Changing a minibinder against a bacterial FtsQ domain

An arginine stood out at the center of this site, on a strand with acidic residues to one side and a hydrophobic patch to the other. It belonged to the target, the cell division protein FtsQ/DivIB C-terminal domain-containing protein of Psychrobacter sp. KH172YL61.

Target sequence: MQALRDITTSLAWVDQVSISRDWQRGIVVTALPKQAVANFGTERLVDAKGSVFVPADSSDLTQERFATLQGEMAQAPVIMQQMQQVNDWYAPLDMQVEDIILSPRMTWLIRFDNGLRVIVDNENTAQKLLNLSQLLGNQLSGRRDEMQSVDLRYKNGFTIAWDMSAPPVDEPK

Starting minibinder, 79 residues: PSERDIEMFMRYMRYLARRIIRKLPGFDLDYEENMRKLYEELTFTFNVFLGDVDDPEDRAVFERLWEEVKRYVRRLLAN

Modelled complex:
């Protein structure tokens, strides 16, 4: 019984295993698949808990409808939690994460489905991302489509890169 | 940057290139502008991941990897 459970749970796509004895059918093994909610890199999937696995079909293709997480596999739960929080904060703006990346230098790159790119360091990251969502909903609500990227790697300010056709906007320090 | 970081980066860069090309309808209709947009995004992503293309050591790495990226993009557009 335990050897069957160990072998079955070692399969990358299996989430849970149930083993039971049925006196008419013998030993019954039930395996529950992991449910992917995003891509992890280009060849893997990840569930809502941040568990990374290879698709059951060896596929060259990621799911185009899923957001993509990128980073070290050990960081996948942290990256997933960050994406879920950002999606919650940015949902009122009709913005969802398309890519979220934690670089080897612990820098975050977030690309939204509207094309906006956000760079943030690993200090007060959540607060900086929340503050940006509020700024985009208020002071910058009329200018969101003119922004190409926002760099939040500053303690007391940020920089905005604008669309080449857009007029400059005063940036806080 | 480590060989592992470079490998991860190059896999992501190829993925990003594929996705951008597919999102630019009629890529050939405005080829020069679409190529500019594509390369701007890839350069931006390199700066965030591996380093600043203006730093001499990072520029040398960038130029080597960039030739690989350009070859990949040309293959995608040829098919």
């Amino acid at each position: 019984m335990q050897a069957l459970r160990d072998i079955t749970t070692s399969l990358a796509w299996v989430d849970q295993v149930s083993i039971s004895r049925d006196w008419q059918r013998g030993i019954v093994v039930t395996a529950l698949p992991k449910q992917a909610v995003a891509n992890f890199g280009t060849e893997r999937l990840v569930d809502a808990k941040g568990s990374v696995f290879v698709p059951a079909d060896s596929s060259d293709l990621t799911q185009e409808r899923f957001a993509t997480l990128q980073g070290e596999m050990a960081q996948a739960p942290v990256i997933m939690q960050q994406m879920q929080q950002v999606n919650d904060w940015y949902a009122p703006l009709d913005m969802q994460v398309e890519d979220i990346i934690l670089s080897p230098r612990m820098t975050w790159l977030i690309r939204f489905d509207n094309g906006l790119r956000v760079i943030v360091d690993n200090e007060n990251t959540a607060q900086k991302l929340l503050n940006l969502s509020q700024l985009l909903g208020n002071q910058l609500s009329g200018r969101r489509d003119e922004m190409q990227s926002v760099d939040l790697r500053y303690k007391n300010g940020f920089t905005i890169a604008w669309d080449m056709s857009a007029p400059p906007v005063d940036e806080p320090k | 940057p480590s060989e592992r970081d470079i490998e991860m980066f190059m896999r992501y860069m190829r993925y990003l290139a594929r996705r951008i090309i597919r999102k630019l309808p009629g890529f050939d209709l405005d080829y020069e502008e679409n190529m500019r947009k594509l390369y701007e995004e890839l350069t931006f992503t390199f700066n965030v991941f591996l380093g600043d293309v203006d730093d001499p050591e990072d520029r040398a790495v960038f130029e080597r990897l960039w030739e690989e990226v350009k070859r990949y993009v040309r293959r995608l557009l040829a098919n």

All structures and binding effects described here were predicted by computation, and none was measured.

That arginine, target R111, was approached by Y12 from the binder's first helix and by E41 from its second. The first helix also faced the target's acidic E64, E98 and D99, while the second covered its hydrophobic I101, L109 and I119. Each mutant was made from, and compared with, the reference, meaning the best design up to that point. All changes were in the binder.

Mutant 1 changed R to K at position 4, R to F at position 19 and L to F at position 50. In the first helix, R4 had grazed target E72 and R19 had formed a salt bridge with target D99; in the second, L50 had brushed target R105. The mutant was predicted to bind worse. K4 met target P104, F19 lay against target E98, and F50 made a backbone hydrogen bond with target R105. The binder shifted, however, losing the Y12 hydrogen bond to target D99 and the K23 salt bridge to target E98, which may have outweighed the gains.

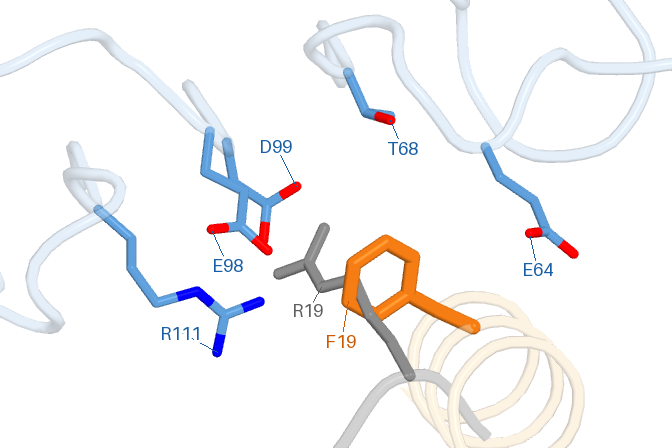
R to F at position 19, with the old side chain gray, the new one orange, and target E64, T68, E98, D99 and R111 blue. Here and below, any dashes link polar atoms that lie close in one sampled model; only those that persist from model to model count as bonds in the text.

Mutant 2 combined R to E at position 19, E to W at position 41 and V to L at position 48. R19 had paired with target D99 and E41 with target R111 and R117, while V48 had rested on target L109 and I119. These changes were computed to be highly unfavorable. No reliable bound arrangement emerged, but placing an acid beside target acids while removing one from target arginines plausibly spoiled the charge match.

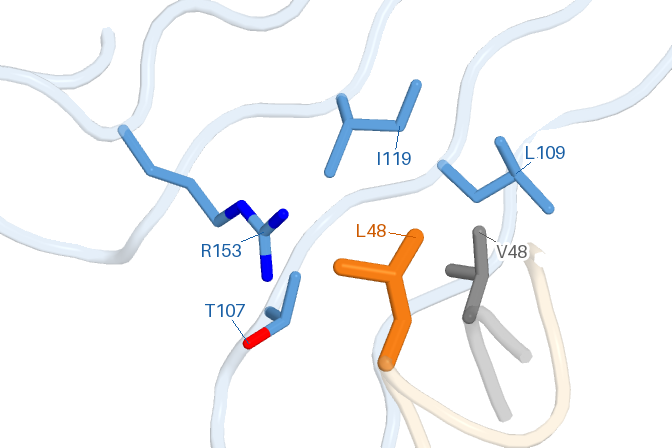
V to L at position 48, with target T107, L109, I119 and R153.

Mutant 3 carried R to E at position 19, E to N at position 40 and V to A at position 48. R19 had faced target E98 and D99, E40 had skimmed target R117 and Q148, and V48 had covered part of the hydrophobic patch. Binding was predicted to be far weaker. The binder could not be placed with confidence, leaving charge repulsion and reduced hydrophobic cover as possible causes.

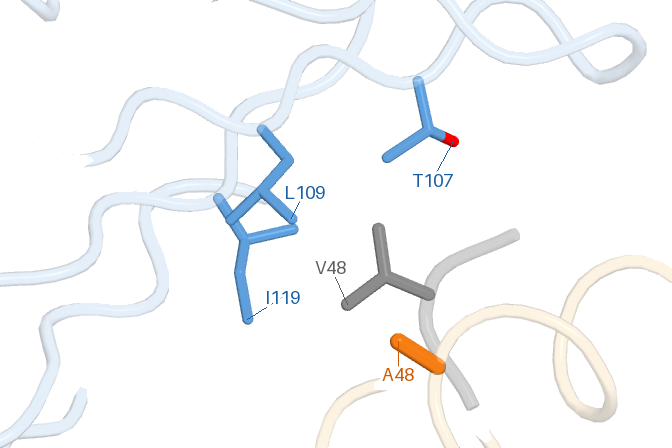
V to A at position 48, overlaid on the earlier design's pose, with target T107, L109 and I119.

Mutant 4 changed M to H at position 8, Y to S at position 12 and F to D at position 44. M8 had touched target Q70, G71 and P104, Y12 had hydrogen-bonded to target D99 and R111, and F44 had lain across target L109, R117, I119 and S149. The set was predicted to destabilize the complex greatly. Its geometry was uncertain, though replacing large nonpolar surfaces with polar ones probably undermined the grip of both helices.

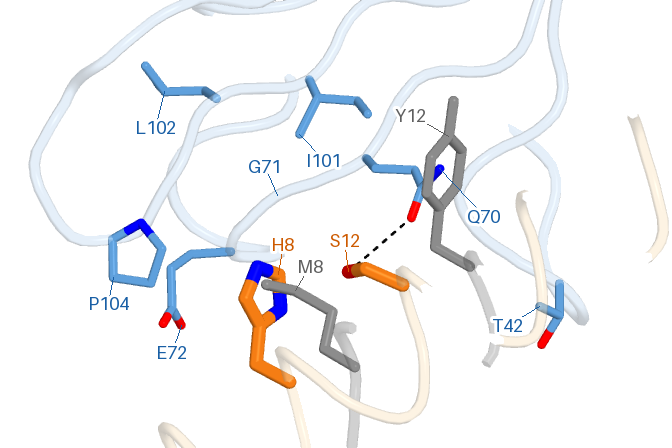
Y to S at position 12 and M to H at position 8, with target residues including Q70, G71, I101 and P104.

Mutant 5 paired R to N at position 22 with T to Y at position 45. R22 had formed a salt bridge with target E64, and T45, in the second helix, had scarcely reached target L109 and R111. The pair was predicted to diminish binding sharply. N22 kept no lasting contact, while Y45 pressed against target I101 and L109. Either the lost charge pair or crowding by the new ring could have been responsible.

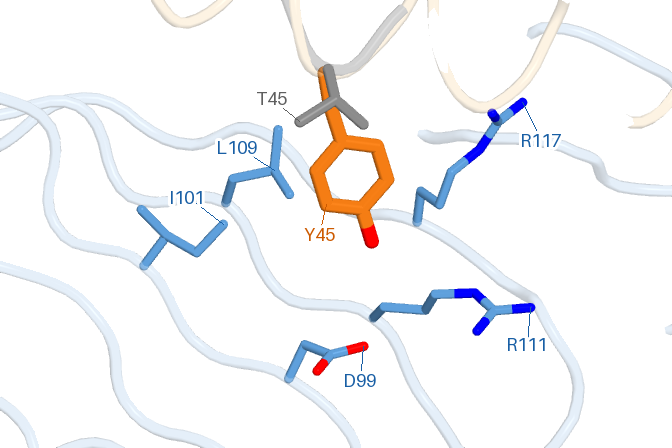
T to Y at position 45, with target D99, I101, L109, R111 and R117.

Mutant 6 altered the first helix: R to K at position 4, D to E at position 5 and R to E at position 11. D5 had rested on target P104, whereas R4 had only grazed target E72, and R11 target T42 and E43. It was predicted to bind better and became the reference. K4 remained peripheral, but E5 formed a salt bridge with target R105, and E11 settled on target G41 and T42, hydrogen-bonding to the threonine's backbone and side chain. Longer reach at position 5 and a hydrogen-bond acceptor at 11 probably helped, though their effects were not separated.

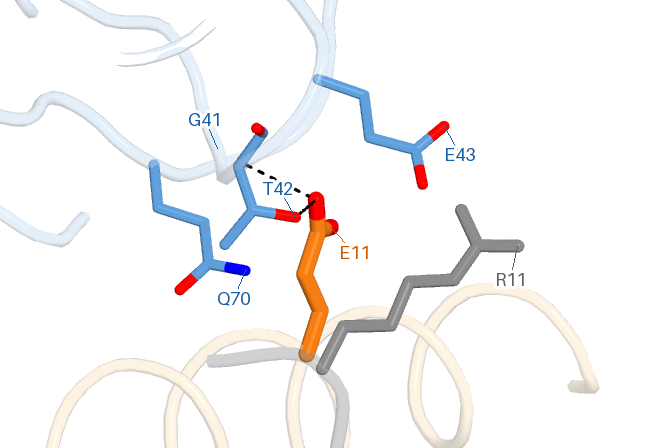
R to E at position 11, with target G41, T42, E43 and Q70.

Mutant 7 changed E to R at position 5 and K to N at position 23, whose old side chains had formed salt bridges with target R105 and E98, respectively. It was predicted to bind much more weakly. R5 still lay on target P104 but brought positive charge near target R105, and N23 hardly reached target E98. Both ends of the first helix likely lost electrostatic support.

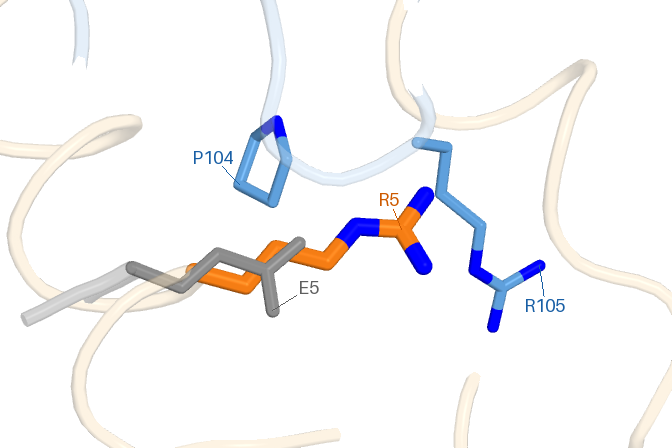
E to R at position 5, with target P104 and R105.

Mutant 8 joined E to F at position 11 with F to L at position 62. E11 had hydrogen-bonded to target T42, and F62, in the third helix, had brushed target R105. The combination was computed to be unfavorable. F11 leaned on target T42, and L62 had no persistent partner. The ring's inability to replace the glutamate's hydrogen bonding was a likely cause.

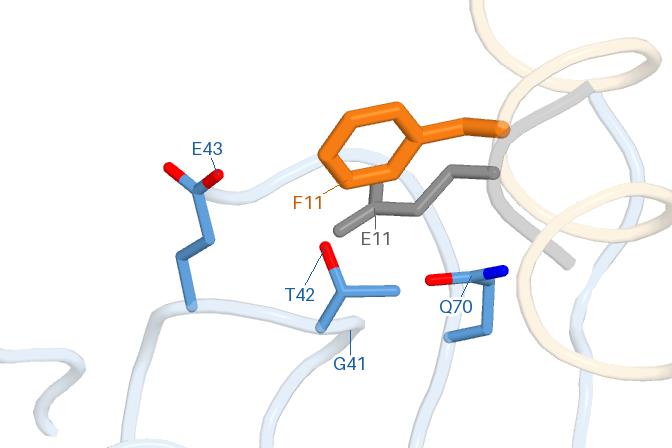
E to F at position 11, with target G41, T42, E43 and Q70.

Mutant 9 carried E to I at position 40, F to Y at position 44 and V to L at position 53. E40 had skimmed target R117 and Q148, F44 had sat on target R117, I119 and S149, and the loop residue V53 had touched target R105. It was predicted to bind far worse. Y44 gained a hydrogen bond to target S149, but I40 and L53 made no lasting contact, and Y12 lost its bond to target D99. Accommodating the hydroxyl may have disturbed the wider fit.

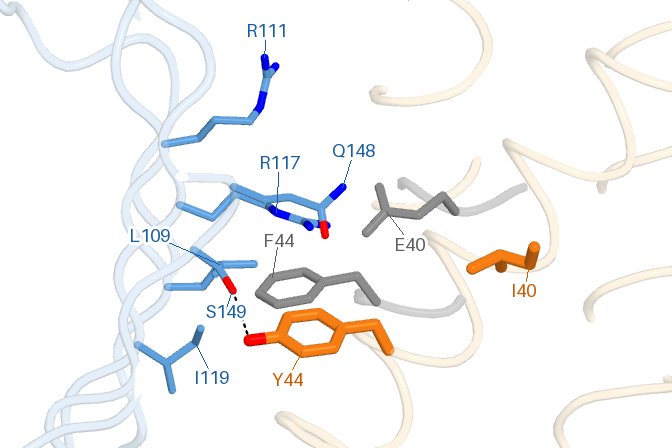
F to Y at position 44 and E to I at position 40, with target residues including R117, I119, Q148 and S149.

Mutant 10 changed M to Q at position 8, E to R at position 40 and F to L at position 44. M8 had nestled among target Q70, G71, S103 and P104, E40 had lain near target Q148, and F44 had covered target R117, I119 and S149. The changes were predicted to diminish binding. R40 met target Q148, but Q8 made only glancing contacts and L44 fell short of target S149, suggesting looser packing under both helices.

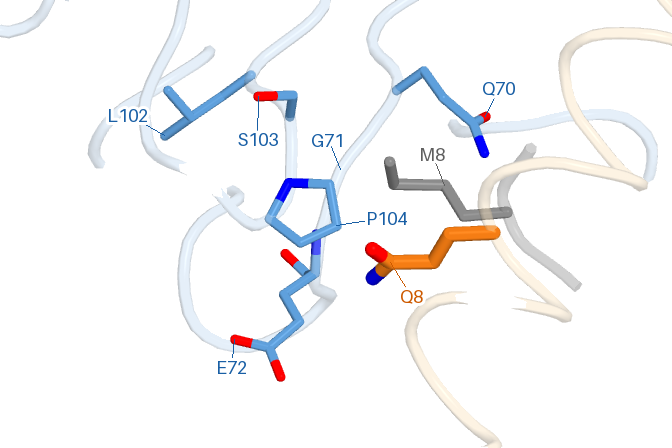
M to Q at position 8, with target residues including Q70, G71, S103 and P104.

Mutant 11 combined N to L at position 34 with Y to K at position 39, both in the second helix. Neither old residue had consistently touched the target. The mutant was predicted to bind more tightly and became the reference. The new residues also stayed clear of the target, so direct contacts did not explain the result. Elsewhere, M8 and F49 gained contact with target I101 and E11 with target Q70, while some other packing was lost, perhaps reflecting a small resettling of the helices.

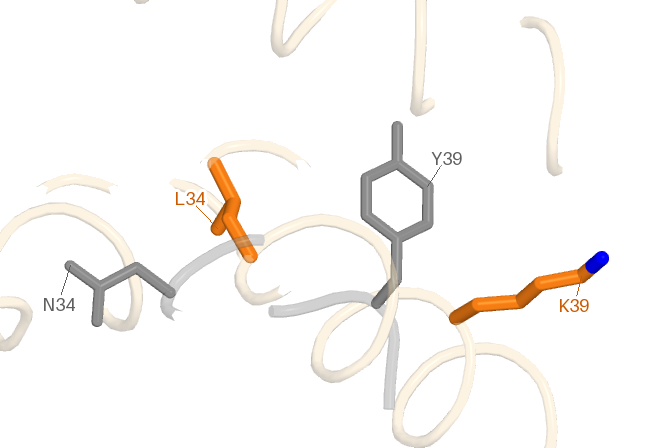
N to L at position 34 and Y to K at position 39, with the old binder overlaid on the new pose and no target residue near enough to draw.

Mutant 12 changed R to F at position 19 and L to F at position 50. R19 had paired with target E98 while lying near the like charge of target R111; L50 had lacked a regular partner. The pair was predicted to destabilize the complex. F19 lay against target E98 and R111, F50 grazed target R105, and M8 lost contact with target I101. One or both rings may have nudged the binder out of its preferred seat.

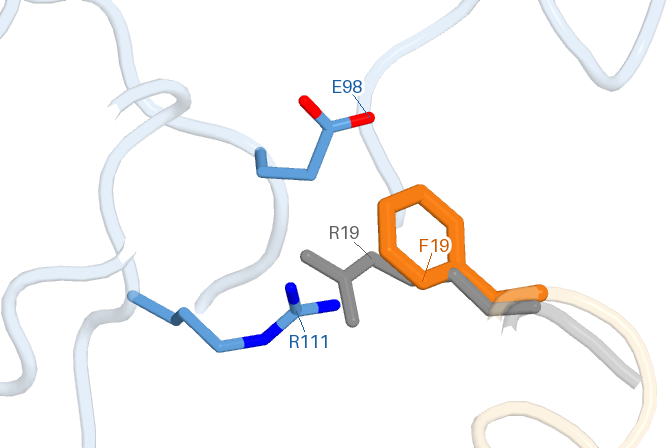
R to F at position 19, with target E98 and R111.

Mutant 13 carried P to M at position 1, Y to F at position 72 and N to Q at position 79. P1 had brushed target R105, while Y72 in the third helix and the terminal N79 had made no lasting contact. Predicted binding was essentially unchanged, and the reference was kept. The new residues were equally peripheral, which probably explained their small effect.

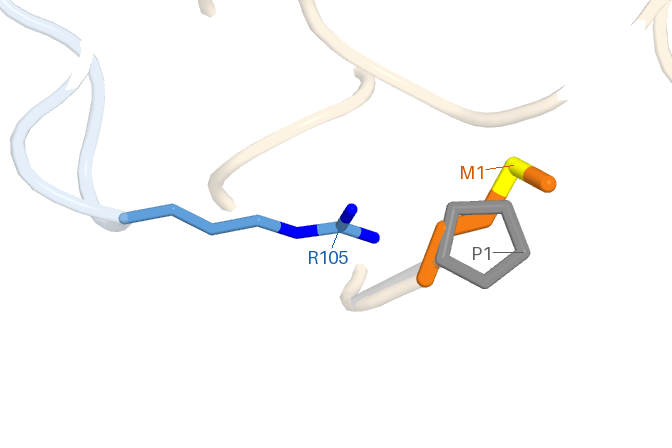
P to M at position 1, with target R105.

Mutant 14 paired E to D at position 5 with F to N at position 44. E5 had formed a salt bridge with target R105, and F44 had spanned target L109, R117, I119 and S149. This was computed to be strongly unfavorable. D5 retained the salt bridge, whereas N44 only skimmed target R117, making the uncovered hydrophobic patch the likelier cause.

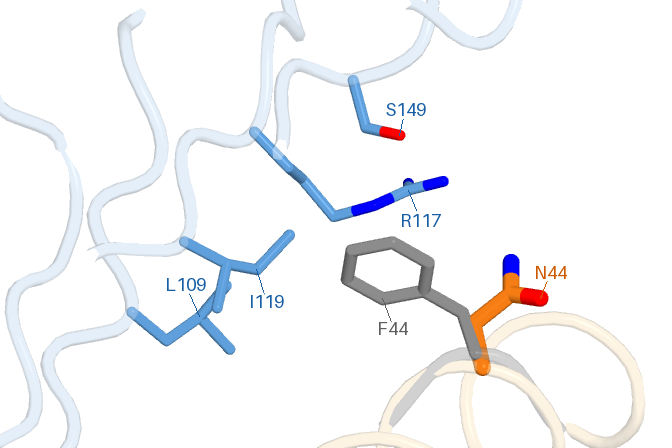
F to N at position 44, with target L109, R117, I119 and S149.

Mutant 15 changed E to F at position 5, L to F at position 16 and R to Q at position 18, all in the first helix. E5 had paired with target R105, L16 had just reached target D99 and R111, and R18 had leaned on target T42. Much weaker binding was predicted. F5 touched target P104 but offered no charge, and Q18 grazed target T42. F16 pressed on target R111, possibly disturbing nearby Y12, which lost its hydrogen bond to target D99.

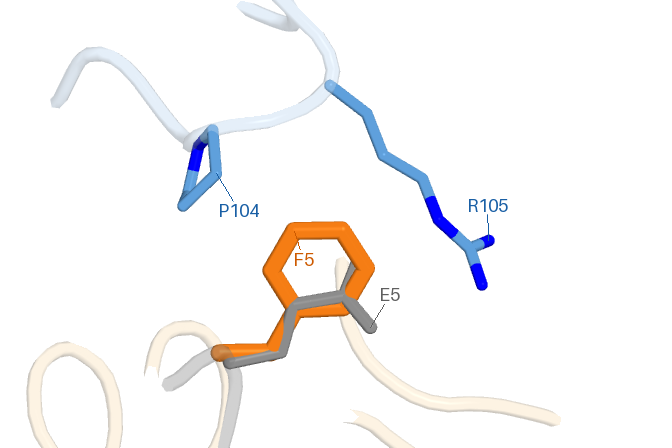
E to F at position 5, with target P104 and R105.

Mutant 16 combined E to D at position 11 with L to F at position 16. E11 had hydrogen-bonded to the backbone of target T42, and L16 had lightly touched target D99 and R111. The changes were predicted to destabilize the complex severely. D11 seemed too short to keep that bond. F16 again met target R111 as Y12 lost its bond to target D99, strengthening the suspicion of crowding.

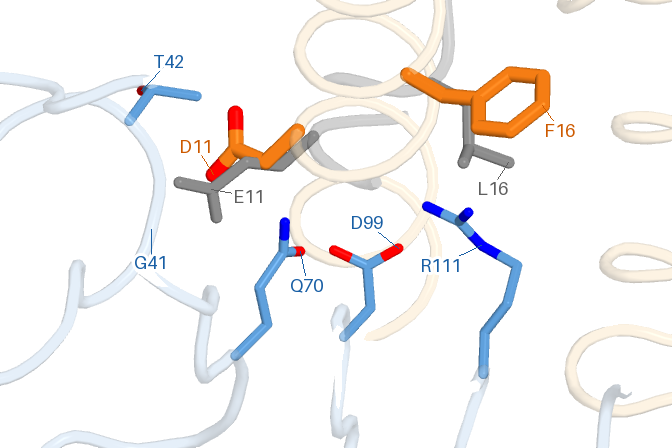
E to D at position 11 and L to F at position 16, with target G41, T42, Q70, D99 and R111.

Mutant 17 changed R to K at position 18 and R to M at position 19. R18 had rested on target T42, and R19 had formed a salt bridge with target E98. The pair was computed to be roughly neutral and was not carried forward. K18 lost steady contact, while M19 still lay against target E98. The salt bridge thus appeared dispensable, perhaps because removing the charge also relieved repulsion from target R111.

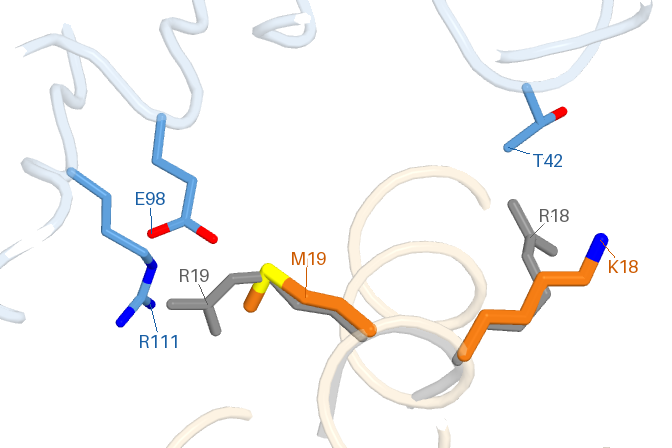
R to M at position 19 and R to K at position 18, with target T42, E98 and R111.

Mutant 18 joined R to T at position 18 with F to L at position 44. R18 had touched target T42, and F44 had covered target L109, R117, I119 and S149. It was predicted to bind far worse. T18 made no lasting contact, L44 kept only target R117 and I119, and Y12 lost its hydrogen bond to target R111. Since mutant 17 had tolerated losing the contact at position 18, the missing ring was the likelier cause.

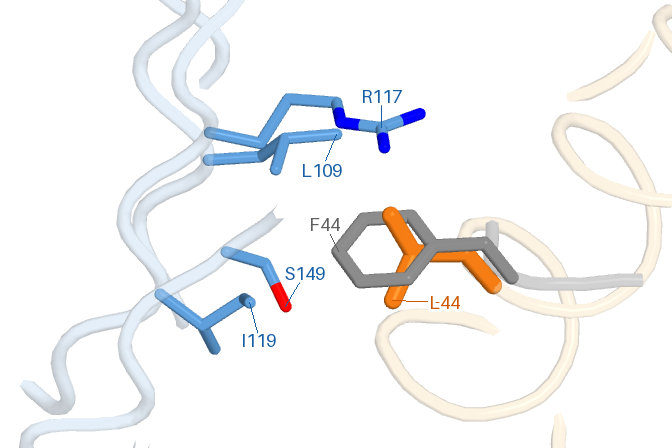
F to L at position 44, with target L109, R117, I119 and S149.

The best design overall was mutant 11, which was predicted to bind far better than the start and had a confidently modelled interface. It inherited K4, E5 and E11 from mutant 6 and added L34 and K39.

Final sequence: PSEKEIEMFMEYMRYLARRIIRKLPGFDLDYEELMRKLKEELTFTFNVFLGDVDDPEDRAVFERLWEEVKRYVRRLLAN

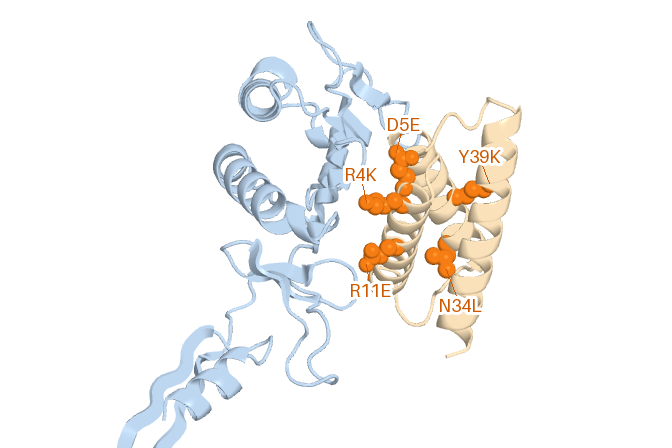
The whole final complex, with the target pale blue, the binder pale orange and the side chains that differ from the start as orange spheres.

The predictions favored a hydrophobic center edged by matched charges. In the binder's second helix, F44, V48 and F49 covered target I101, L109 and I119. In the first, M8 lay on target I101, S103 and P104, while Y12 combined aromatic packing with hydrogen bonds to target D99 and R111. Around these, the preferred design set glutamates at position 5 for target R105, at 11 for the backbone of target T42, and at 41 for target R111 and R117. Basic residues at 4, 22 and 23 met target E72, E64 and E98, and position 19 accepted arginine or methionine.

The predictions disfavored mutants that replaced F44, even with tyrosine or leucine, made position 8 polar, removed the acid at 5, shortened it at 11, or dropped the positive charge at 22 or 23. The same held for glutamate at 19 and for new rings at 11, 16, 19, 41, 45 or 50. Because changes always came in groups, these preferences for individual positions remained inferences.